Fitting a minibinder to a bacterial GAF domain

The site on this bacterial GAF domain-containing protein poses a problem of shape and desolvation. Its strands are rich in glycine and alanine, and the neighbouring helices and loops offer mostly aliphatic side chains, with little charge to steer a partner. A binder has to cover this uneven, largely nonpolar surface while compensating any polar groups it takes away from water. All structures and changes in binding described here come from computation, with none measured at the bench.

The target sequence is: MQQDTQDTQVRRGAIGPWLQGFIADHGGIAGTVHVVEGGALALAAAVNIPEKVQEITRTVPRGKGMAGLAWERGVPVQTCNLQTDTSGDVRPGARAVSAQAAVALPVRDASANVRAVVGIAFAGERELGREELARLAERAATLPA

The starting binder, 63 residues long, is: PLTEEEMDRLFDRLIAEPRLTRREAERRIRAAGADPEQRRRLLRMWEGAAFARRFYADPEALQ

Structure prediction before any mutation:
């Protein structure tokens, strides 16, 4: 338990294995970790996402897509509460639901700034209640620094 | 059963159609000759790609 958060020298190298465990523990099928670097989110790890798709997600602006919104808002963003009226794919508070649930989870540093965003997708039509989102957020907070 | 090259090409074709439903993707995977294990892998990879594309919404389509 404590060993998971104590070694700051295990940075990007530990993120991949951490993400694999995170996805498996919560029944996900795919996931990402993006780290805040400068003014953008940079892809640091991916599970079950093809490299060519990873390419288009390498750098994510603040406020764009689920990941950028989670960074901007500092709170979890899931498919059913994506926001859009002009952006198309983002609708806050709405159940989108044609298929798979997905969640973007911001992770904060000791100063409460968002330092990373963890994404997780699920296989089916799955609504994530507030309790499940809170548990996911708690586990996401263990992301190695 | 498919080779790894055939699986990769099929996957590329599936993700090139952003409106393909899961059911249609599964049917194409089966029709291509993927065995049951290959079908599971391809479908899960396709689902991951679909998630990732929506996760970062195509900004050009939305600008």
């Amino acid at each position: 338990m404590q060993q998971d958060t104590q070694d700051t020298q295990v940075r990007r190298g530990a993120i991949g294995p951490w993400l694999q465990g995170f996805i498996a523990d919560h029944g996900g099928i795919a996931g990402t970790v993006h780290v805040v670097e400068g003014g953008a989110l940079a892809l640091a790890a991916a599970v079950n996402i093809p490299e060519k798709v990873q390419e288009i997600t390498r750098t994510v602006p603040r406020g764009k897509g689920m990941a950028g919104l989670a960074w901007e808002r500092g709170v979890p963003v899931q498919t059913c509460n994506l926001q859009t009226d002009t952006s198309g794919d983002v609708r806050p508070g709405a159940r989108a639901v044609s298929a798979q649930a997905a969640v973007a989870l911001p992770v904060r540093d000791a100063s409460a700034n968002v330092r990373a965003v963890v994404g997780i997708a699920f296989a089916g039509e799955r609504e994530l209640g507030r309790e499940e989102l809170a548990r996911l957020a708690e586990r996401a907070a263990t992301l190695p620094a | 059963p498919l080779t790894e090259e055939e699986m990769d090409r099929l996957f590329d074709r599936l993700i090139a159609e952003p409106r393909l439903t899961r059911r249609e993707a599964e049917r194409r995977i089966r029709a291509a000759g993927a065995d049951p294990e290959q079908r599971r892998r391809l479908l899960r990879m396709w689902e991951g790609a679909a998630f990732a594309r929506r996760f970062y919404a195509d900004p050009e389509a939305l600008q």

The binder's third helix makes most of the initial contacts, setting Phe51 and Phe55 against the target's strands. From its first helix, Phe11 rests on target Pro50 and Asp12 forms a salt bridge with target Lys52. Every swap is made in the binder and judged against the current lead, the best design up to that point.

The first step, Ala52Gln, ranks lower than the starting design. The alanine sits in the third helix against target Ile49, and with glutamine there the model finds no reliable docking. A longer, polar side chain probably lacks room at such a close approach. Alanine stays.

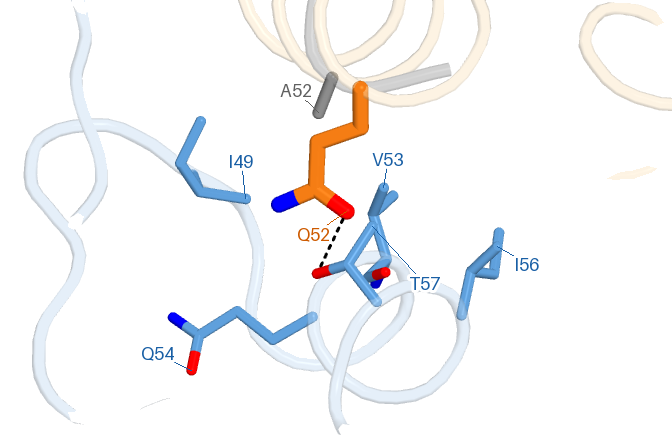
Ala52Gln near target Ile49, Val53 and Thr57, with the old side chain in gray, the new one in orange and target residues in blue. Dashes in these pictures mark polar contacts in a single prediction; the description keeps to bonds found in a majority of the models.

With Phe51Ser, computed binding goes down. The phenylalanine ring lies against target Ile49, Ala102, Gly119, Ile120 and Ala121, while its backbone hydrogen-bonds to Gln100. The serine variant has no well-defined placement and is dropped. Putting a small hydroxyl group where the ring covers nonpolar surface is a plausible cause.

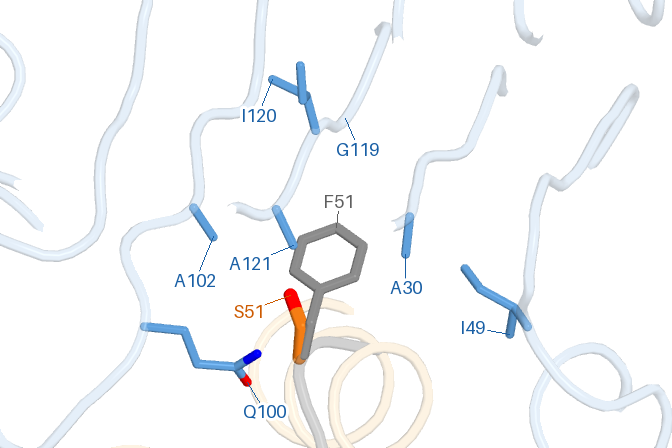
Phe51Ser, overlaid on the earlier pose, with target Ile49, Ala102, Gly119 and Ala121.

Tyr56Ser and Asp58Asn together are predicted to strengthen binding, and the pair becomes part of the current lead. Tyr56 reaches across target His34, Thr57, Val60 and Ala67. Serine keeps Thr57 and Val60 and adds a hydrogen bond to the backbone of target Ile56. The binder also shifts, so that its Arg54 makes a backbone-to-backbone hydrogen bond with target Met66 and its Phe55 reaches His34. Loop position 58 has no persistent contact either way. Removing the bulky ring may let the helix settle, although the two swaps cannot be credited separately.

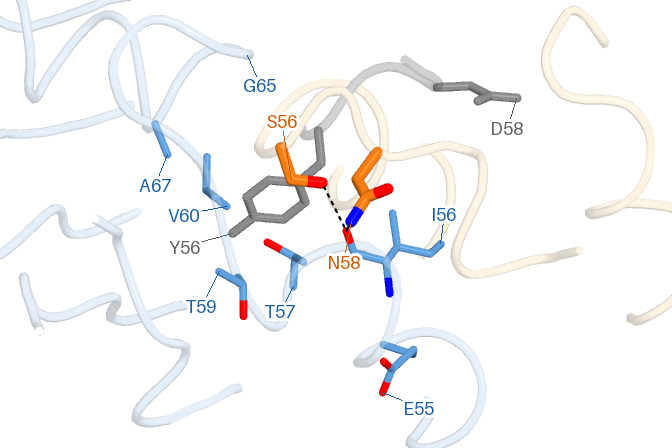
Tyr56Ser and Asp58Asn, with target Ile56, Thr57, Val60 and Ala67.

Phe51Arg ranks far lower and is discarded. In the current lead the ring covers the same patch as before, now including target Gly31, whereas the arginine variant cannot be placed with confidence. The patch has no acidic partner for a guanidinium group, so burying that charge is likely to be costly.

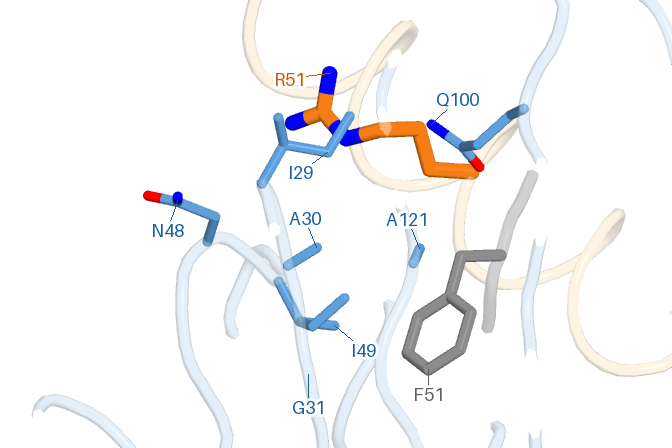
Phe51Arg among target Ala30, Gly31, Ile49 and Ala121.

Combining Glu47Ala with Phe55Lys sends computed binding sharply down, and neither is kept. Binder Glu47 lies against target Ile29 and Gln100. Phe55 touches target His34, Met66, Ala67, Ala104, Val117 and Gly119, and its backbone hydrogen-bonds to those of Met66 and Ala67. No dependable complex emerges for the variant. A lysine charge in that mostly greasy recess is the obvious suspect, but shortening Glu47 could contribute.

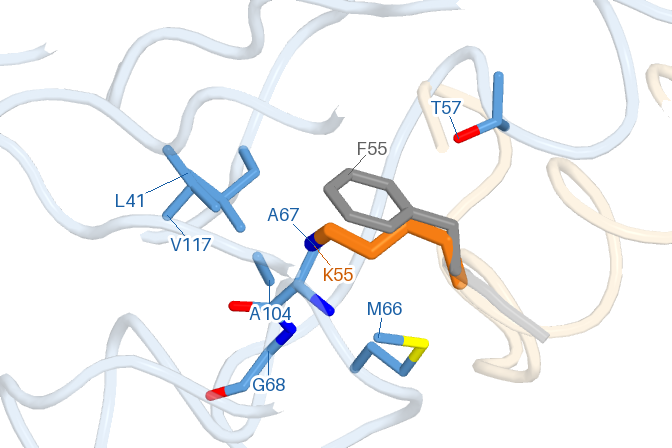
Phe55Lys, overlaid on the earlier pose, with target Met66, Ala67, Ala104 and Val117.

The pair Phe51Leu and Phe55Pro is much less likely to bind, by the model, and is also set aside. Both rings that face the target's strands are gone, and the docking becomes uncertain. Proline has no amide hydrogen to donate and tends to distort a helix, which could upset the backbone pairing with target Met66 and Ala67. This step cannot tell us how leucine would fare alone.

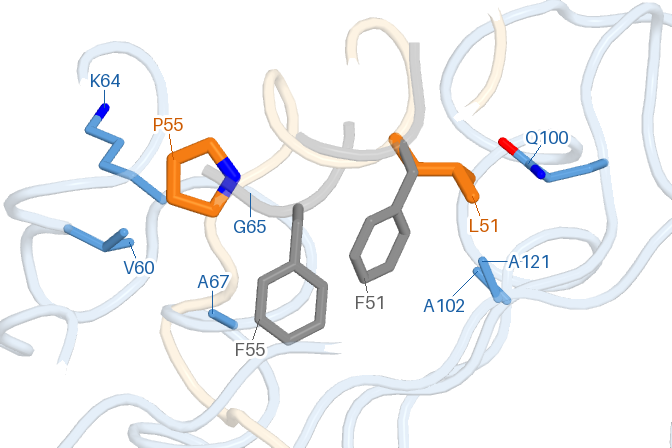
Phe51Leu and Phe55Pro, overlaid on the earlier pose, with target Gly65, Ala67, Ala102 and Ala121.

Ala52Gln, now made in the current lead, ranks far lower. Since the shift in pose, the alanine's methyl group has rested on target Thr57, and glutamine again leaves the binder without a credible placement. The same direction in two backgrounds suggests that space here is tight, and alanine is retained.

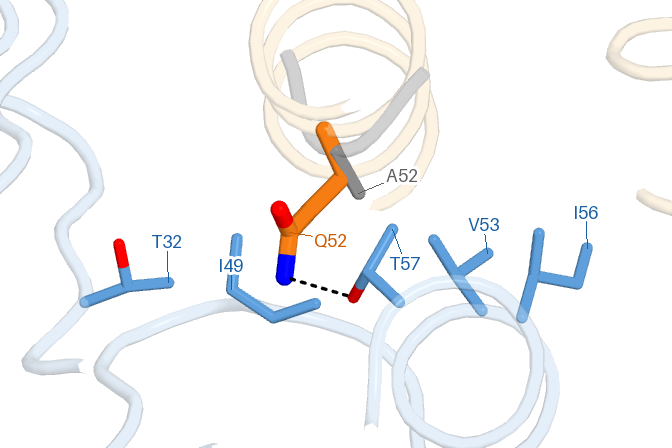
Ala52Gln beside target Thr32, Ile49, Val53 and Thr57.

Ala61Leu leaves computed binding about where it is. In the binder's terminal loop, alanine already touches target Ile56. Leucine extends that contact to Glu55, and binder Arg54 gains some packing on target Met66. Extra contact from a presumably mobile tail seems to be worth little, and the current lead is unchanged.

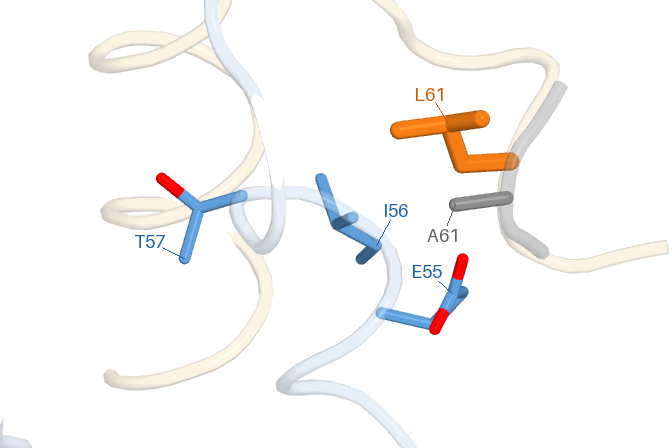
Ala61Leu next to target Glu55, Ile56 and Thr57.

Arg23Trp with Phe51Ala ranks about level with the current lead and is not adopted. Position 23, in the second helix, makes no lasting contact with either side chain. Ala51 only grazes target Ala30, Gln100 and Ala121, and the binder moves. Its Ala52 picks up target Ile49, its Arg54 trades a hydrogen bond to the Gln100 backbone for packing on Met66, and its Phe55 leaves His34 and Ala67 for Thr32. Repacking may offset the missing ring, but the contacts do not really explain so mild a result. At least in this pairing, position 51 need not be large.

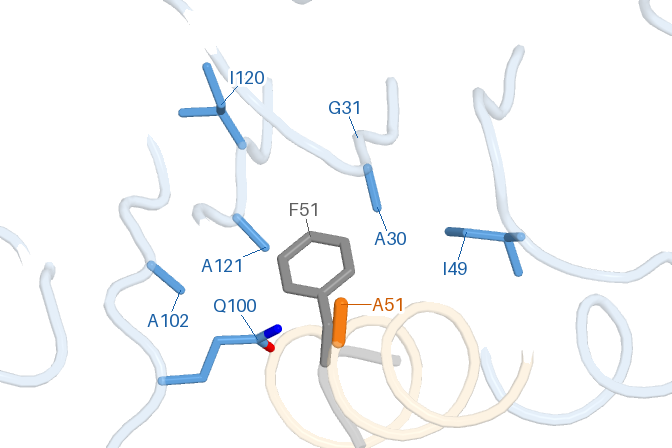
Phe51Ala with target Ala30, Ile49, Gln100 and Ala121.

Glu47Arg is predicted to weaken binding. Arginine keeps the contact with target Gln100 but exchanges Ile29 for Ala123. Neither side chain makes a salt bridge with the target, so the cost may lie in uncovering Ile29, or in adding positive charge to an arginine-rich helix. Glutamate remains.

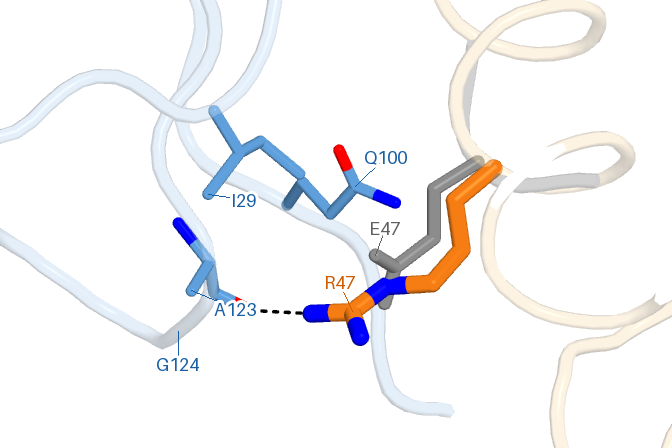
Glu47Arg near target Ile29, Gln100 and Ala123.

When Asp12Glu and Ala52Tyr are made together, computed binding falls steeply. The current lead has Asp12 paired with target Lys52 and Ala52 close against target Thr57, while the variant has no trustworthy pose and goes no further. Glutamate preserves the charge, and tyrosine is a large addition where glutamine already fares poorly. Crowding at binder position 52 is therefore the likelier explanation, though it is not isolated here.

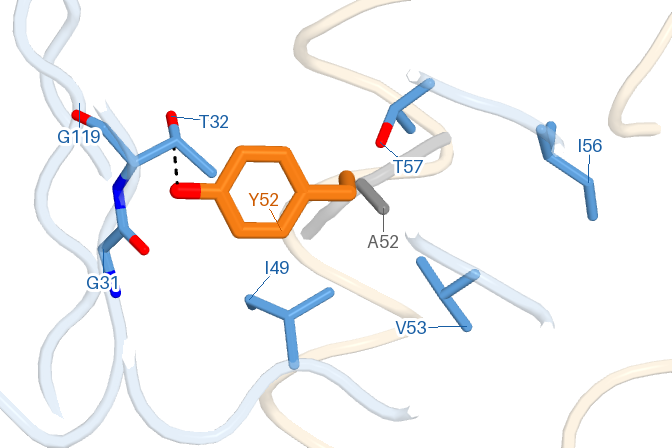
Ala52Tyr among target Thr32, Ile49, Val53 and Thr57.

Met45Gln ranks lower, so methionine is kept. Both side chains reach from the third helix to target Pro50, and the contacts alone do not distinguish them. I would infer that a thioether suits the nonpolar proline ring better than an amide that prefers water.

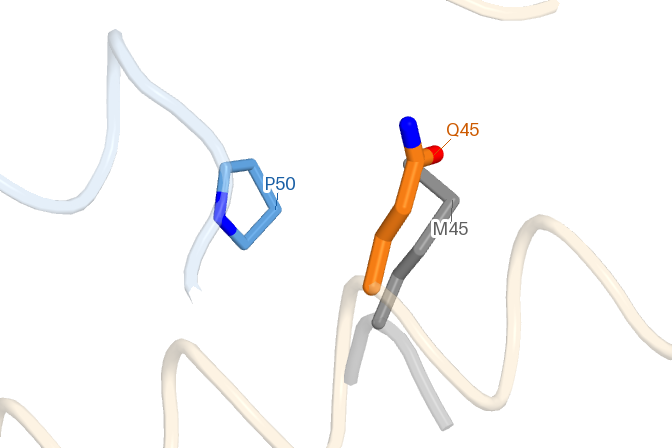
Met45Gln against target Pro50.

With Phe55Met, computed binding goes up, and this variant takes over as the current lead. Methionine preserves the backbone hydrogen bonds to target Met66 and Ala67 and the packing on Ala67, Ala104 and Gly119, while giving up packing on His34, Met66 and Val117. The pose adjusts, bringing binder Phe51 onto target Ala30 and binder Pro59 onto target Leu82. A flexible hydrophobic chain may fit this recess more comfortably than a rigid ring, even though it touches less of it.

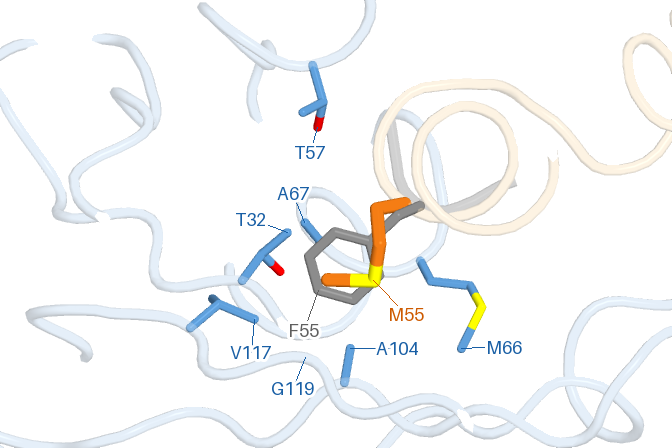
Phe55Met with target Met66, Ala67, Ala104, Val117 and Gly119.

Phe51Ser plus Met55Arg is predicted to weaken binding greatly and is rejected. The ring over target Ile49 and the neighbouring strands gives way to a hydroxyl, and the methionine against Ala67, Ala104 and Gly119 gives way to a charge. The model cannot settle on a complex. Serine alone is unfavorable in the starting design, and both swaps probably play a part here.

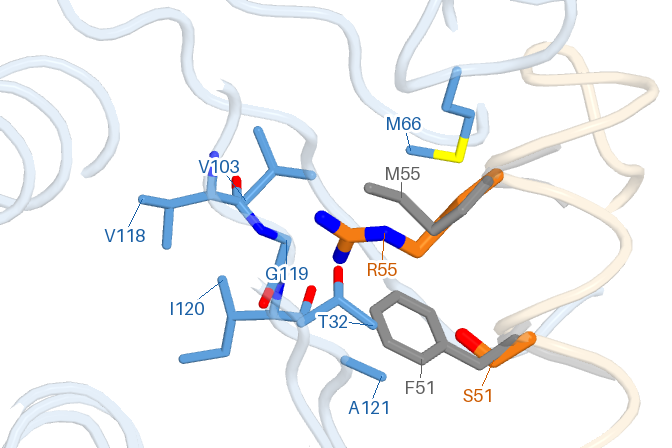
Met55Arg and Phe51Ser, overlaid on the earlier pose, with target Met66, Gly119, Ile120 and Ala121.

Arg53Tyr with Ala57Gly ranks higher, and both are carried forward. Binder Arg53 only brushes target Ile56, whereas tyrosine lies across Val53, Ile56 and Thr57 on the target's helix. In the binder's loop, Gly57 stays in light contact with target Lys64 and Gly65, much as alanine does. Binder Met55 gains packing on target Met66, while the Ser56 hydrogen bond to Ile56 and the Pro59 contact with Leu82 disappear. The new aromatic cover is an attractive explanation, but glycine's backbone freedom may help too.

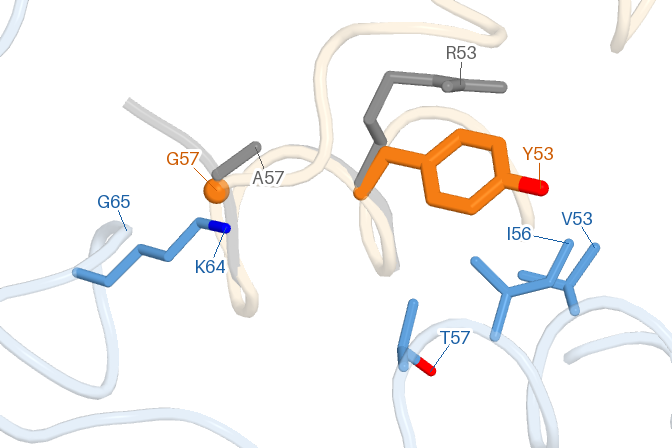
Arg53Tyr and Ala57Gly, with target Val53, Ile56, Thr57, Lys64 and Gly65.

Tyr53Phe is more likely still to bind, by the model, and joins the current lead. The ring remains on target Val53 and Thr57 but no longer packs on Ile56. The tyrosine hydroxyl has no evident hydrogen-bond partner on the target, so removing it may spare a desolvation cost while preserving the useful nonpolar face.

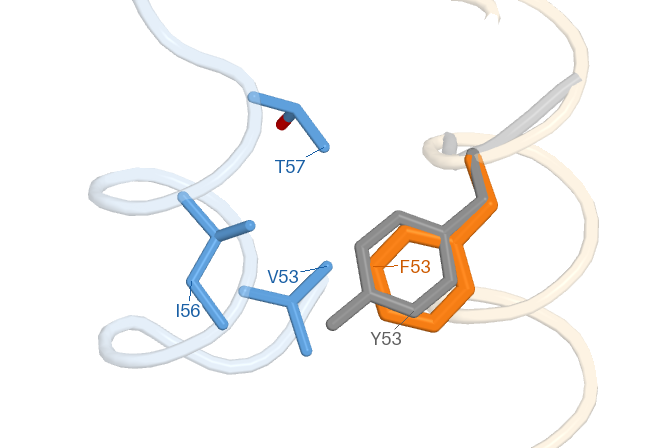
Tyr53Phe beside target Val53, Ile56 and Thr57.

Leu62Val makes no appreciable difference to computed binding. Neither side chain holds a contact with the target from this position near the binder's C terminus, which fits the flat result. Leucine is left in place.

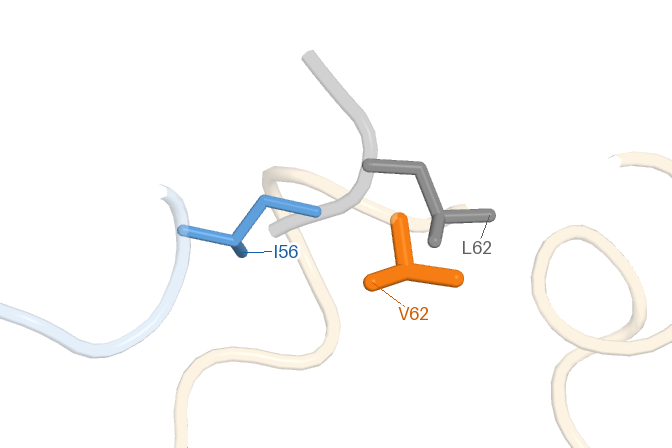
Leu62Val, with target Ile56.

Phe51Tyr ranks about the same as the current lead. The ring keeps most of its packing, exchanging target Ala30 for Thr32, and the residue now hydrogen-bonds to the Thr32 side chain and to the backbones of Thr32 and Gly119. Those bonds may just repay the cost of taking the hydroxyl out of water. Phenylalanine stays.

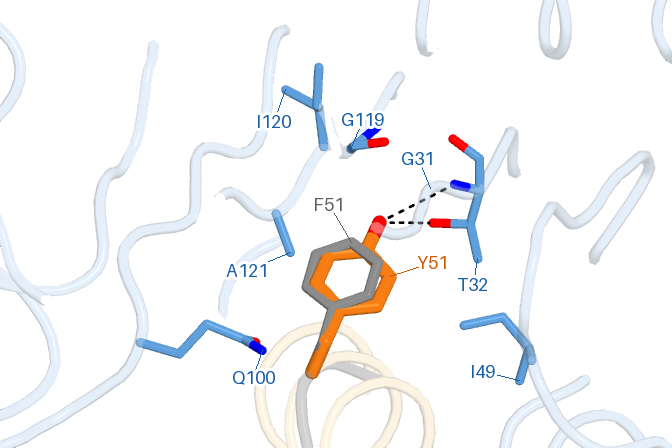
Phe51Tyr with target Gly31, Thr32, Ile49 and Gly119.

Met55Arg on its own makes computed binding drop sharply and is not kept. Methionine nestles against target Met66, Ala67, Ala104 and Gly119, and arginine leaves no convincing docked structure. With the swap isolated, and the earlier lysine and arginine combinations pointing the same way, the reasonable inference is that this recess does not accommodate positive charge.

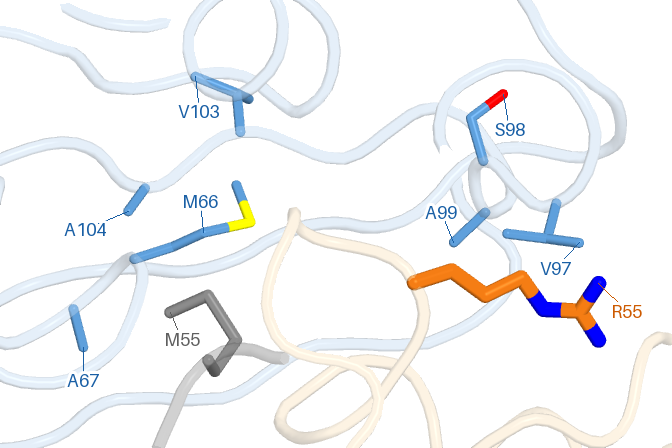
Met55Arg, overlaid on the earlier pose, with target Met66, Ala67 and Ala104.

The best design overall is the one reached with Tyr53Phe. Relative to the start it carries Arg53Phe, Phe55Met, Tyr56Ser, Ala57Gly and Asp58Asn. It ranks far higher than the starting design, and its interface is predicted with confidence.

Its sequence is: PLTEEEMDRLFDRLIAEPRLTRREAERRIRAAGADPEQRRRLLRMWEGAAFAFRMSGNPEALQ

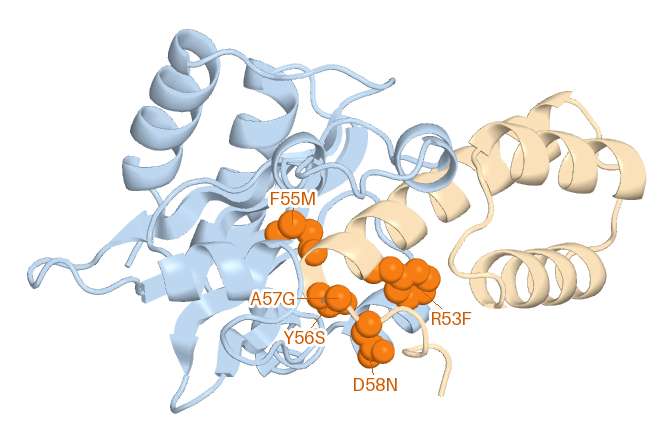
The final complex, with the target in pale blue, the binder in pale orange and the side chains that differ from the start as orange spheres.

What the predictions favor against this target is a helix with a closely fitted, nonpolar face. At binder position 51, phenylalanine covers target Ile49 and the strand surface around Gly119. Tyrosine does about as well, as does alanine when paired with Arg23Trp in a shifted pose. Position 55 prefers methionine to phenylalanine against target Ala67, Ala104 and Gly119, with the binder backbone at 54 and 55 hydrogen-bonded to target Met66 and Ala67. Position 52 is best left as alanine, and position 53 favors a plain aromatic ring over target Val53 and Thr57. Serine at 56 and glycine at 57 suit the end of the helix, though each is tested only alongside another swap.

Around this core, the modelled interface keeps binder Phe11 and Met45 on target Pro50, binder Glu47 on target Ile29, and the salt bridge from binder Asp12 to target Lys52. The predictions argue against positive charge at binder positions 47, 51 and 55, serine at 51, a polar amide at 45, bulk at 52 and probably proline at 55. The swaps tried at 61 and 62 bring no predicted gain, and the fit of the third helix appears to matter more than added contact from the tail.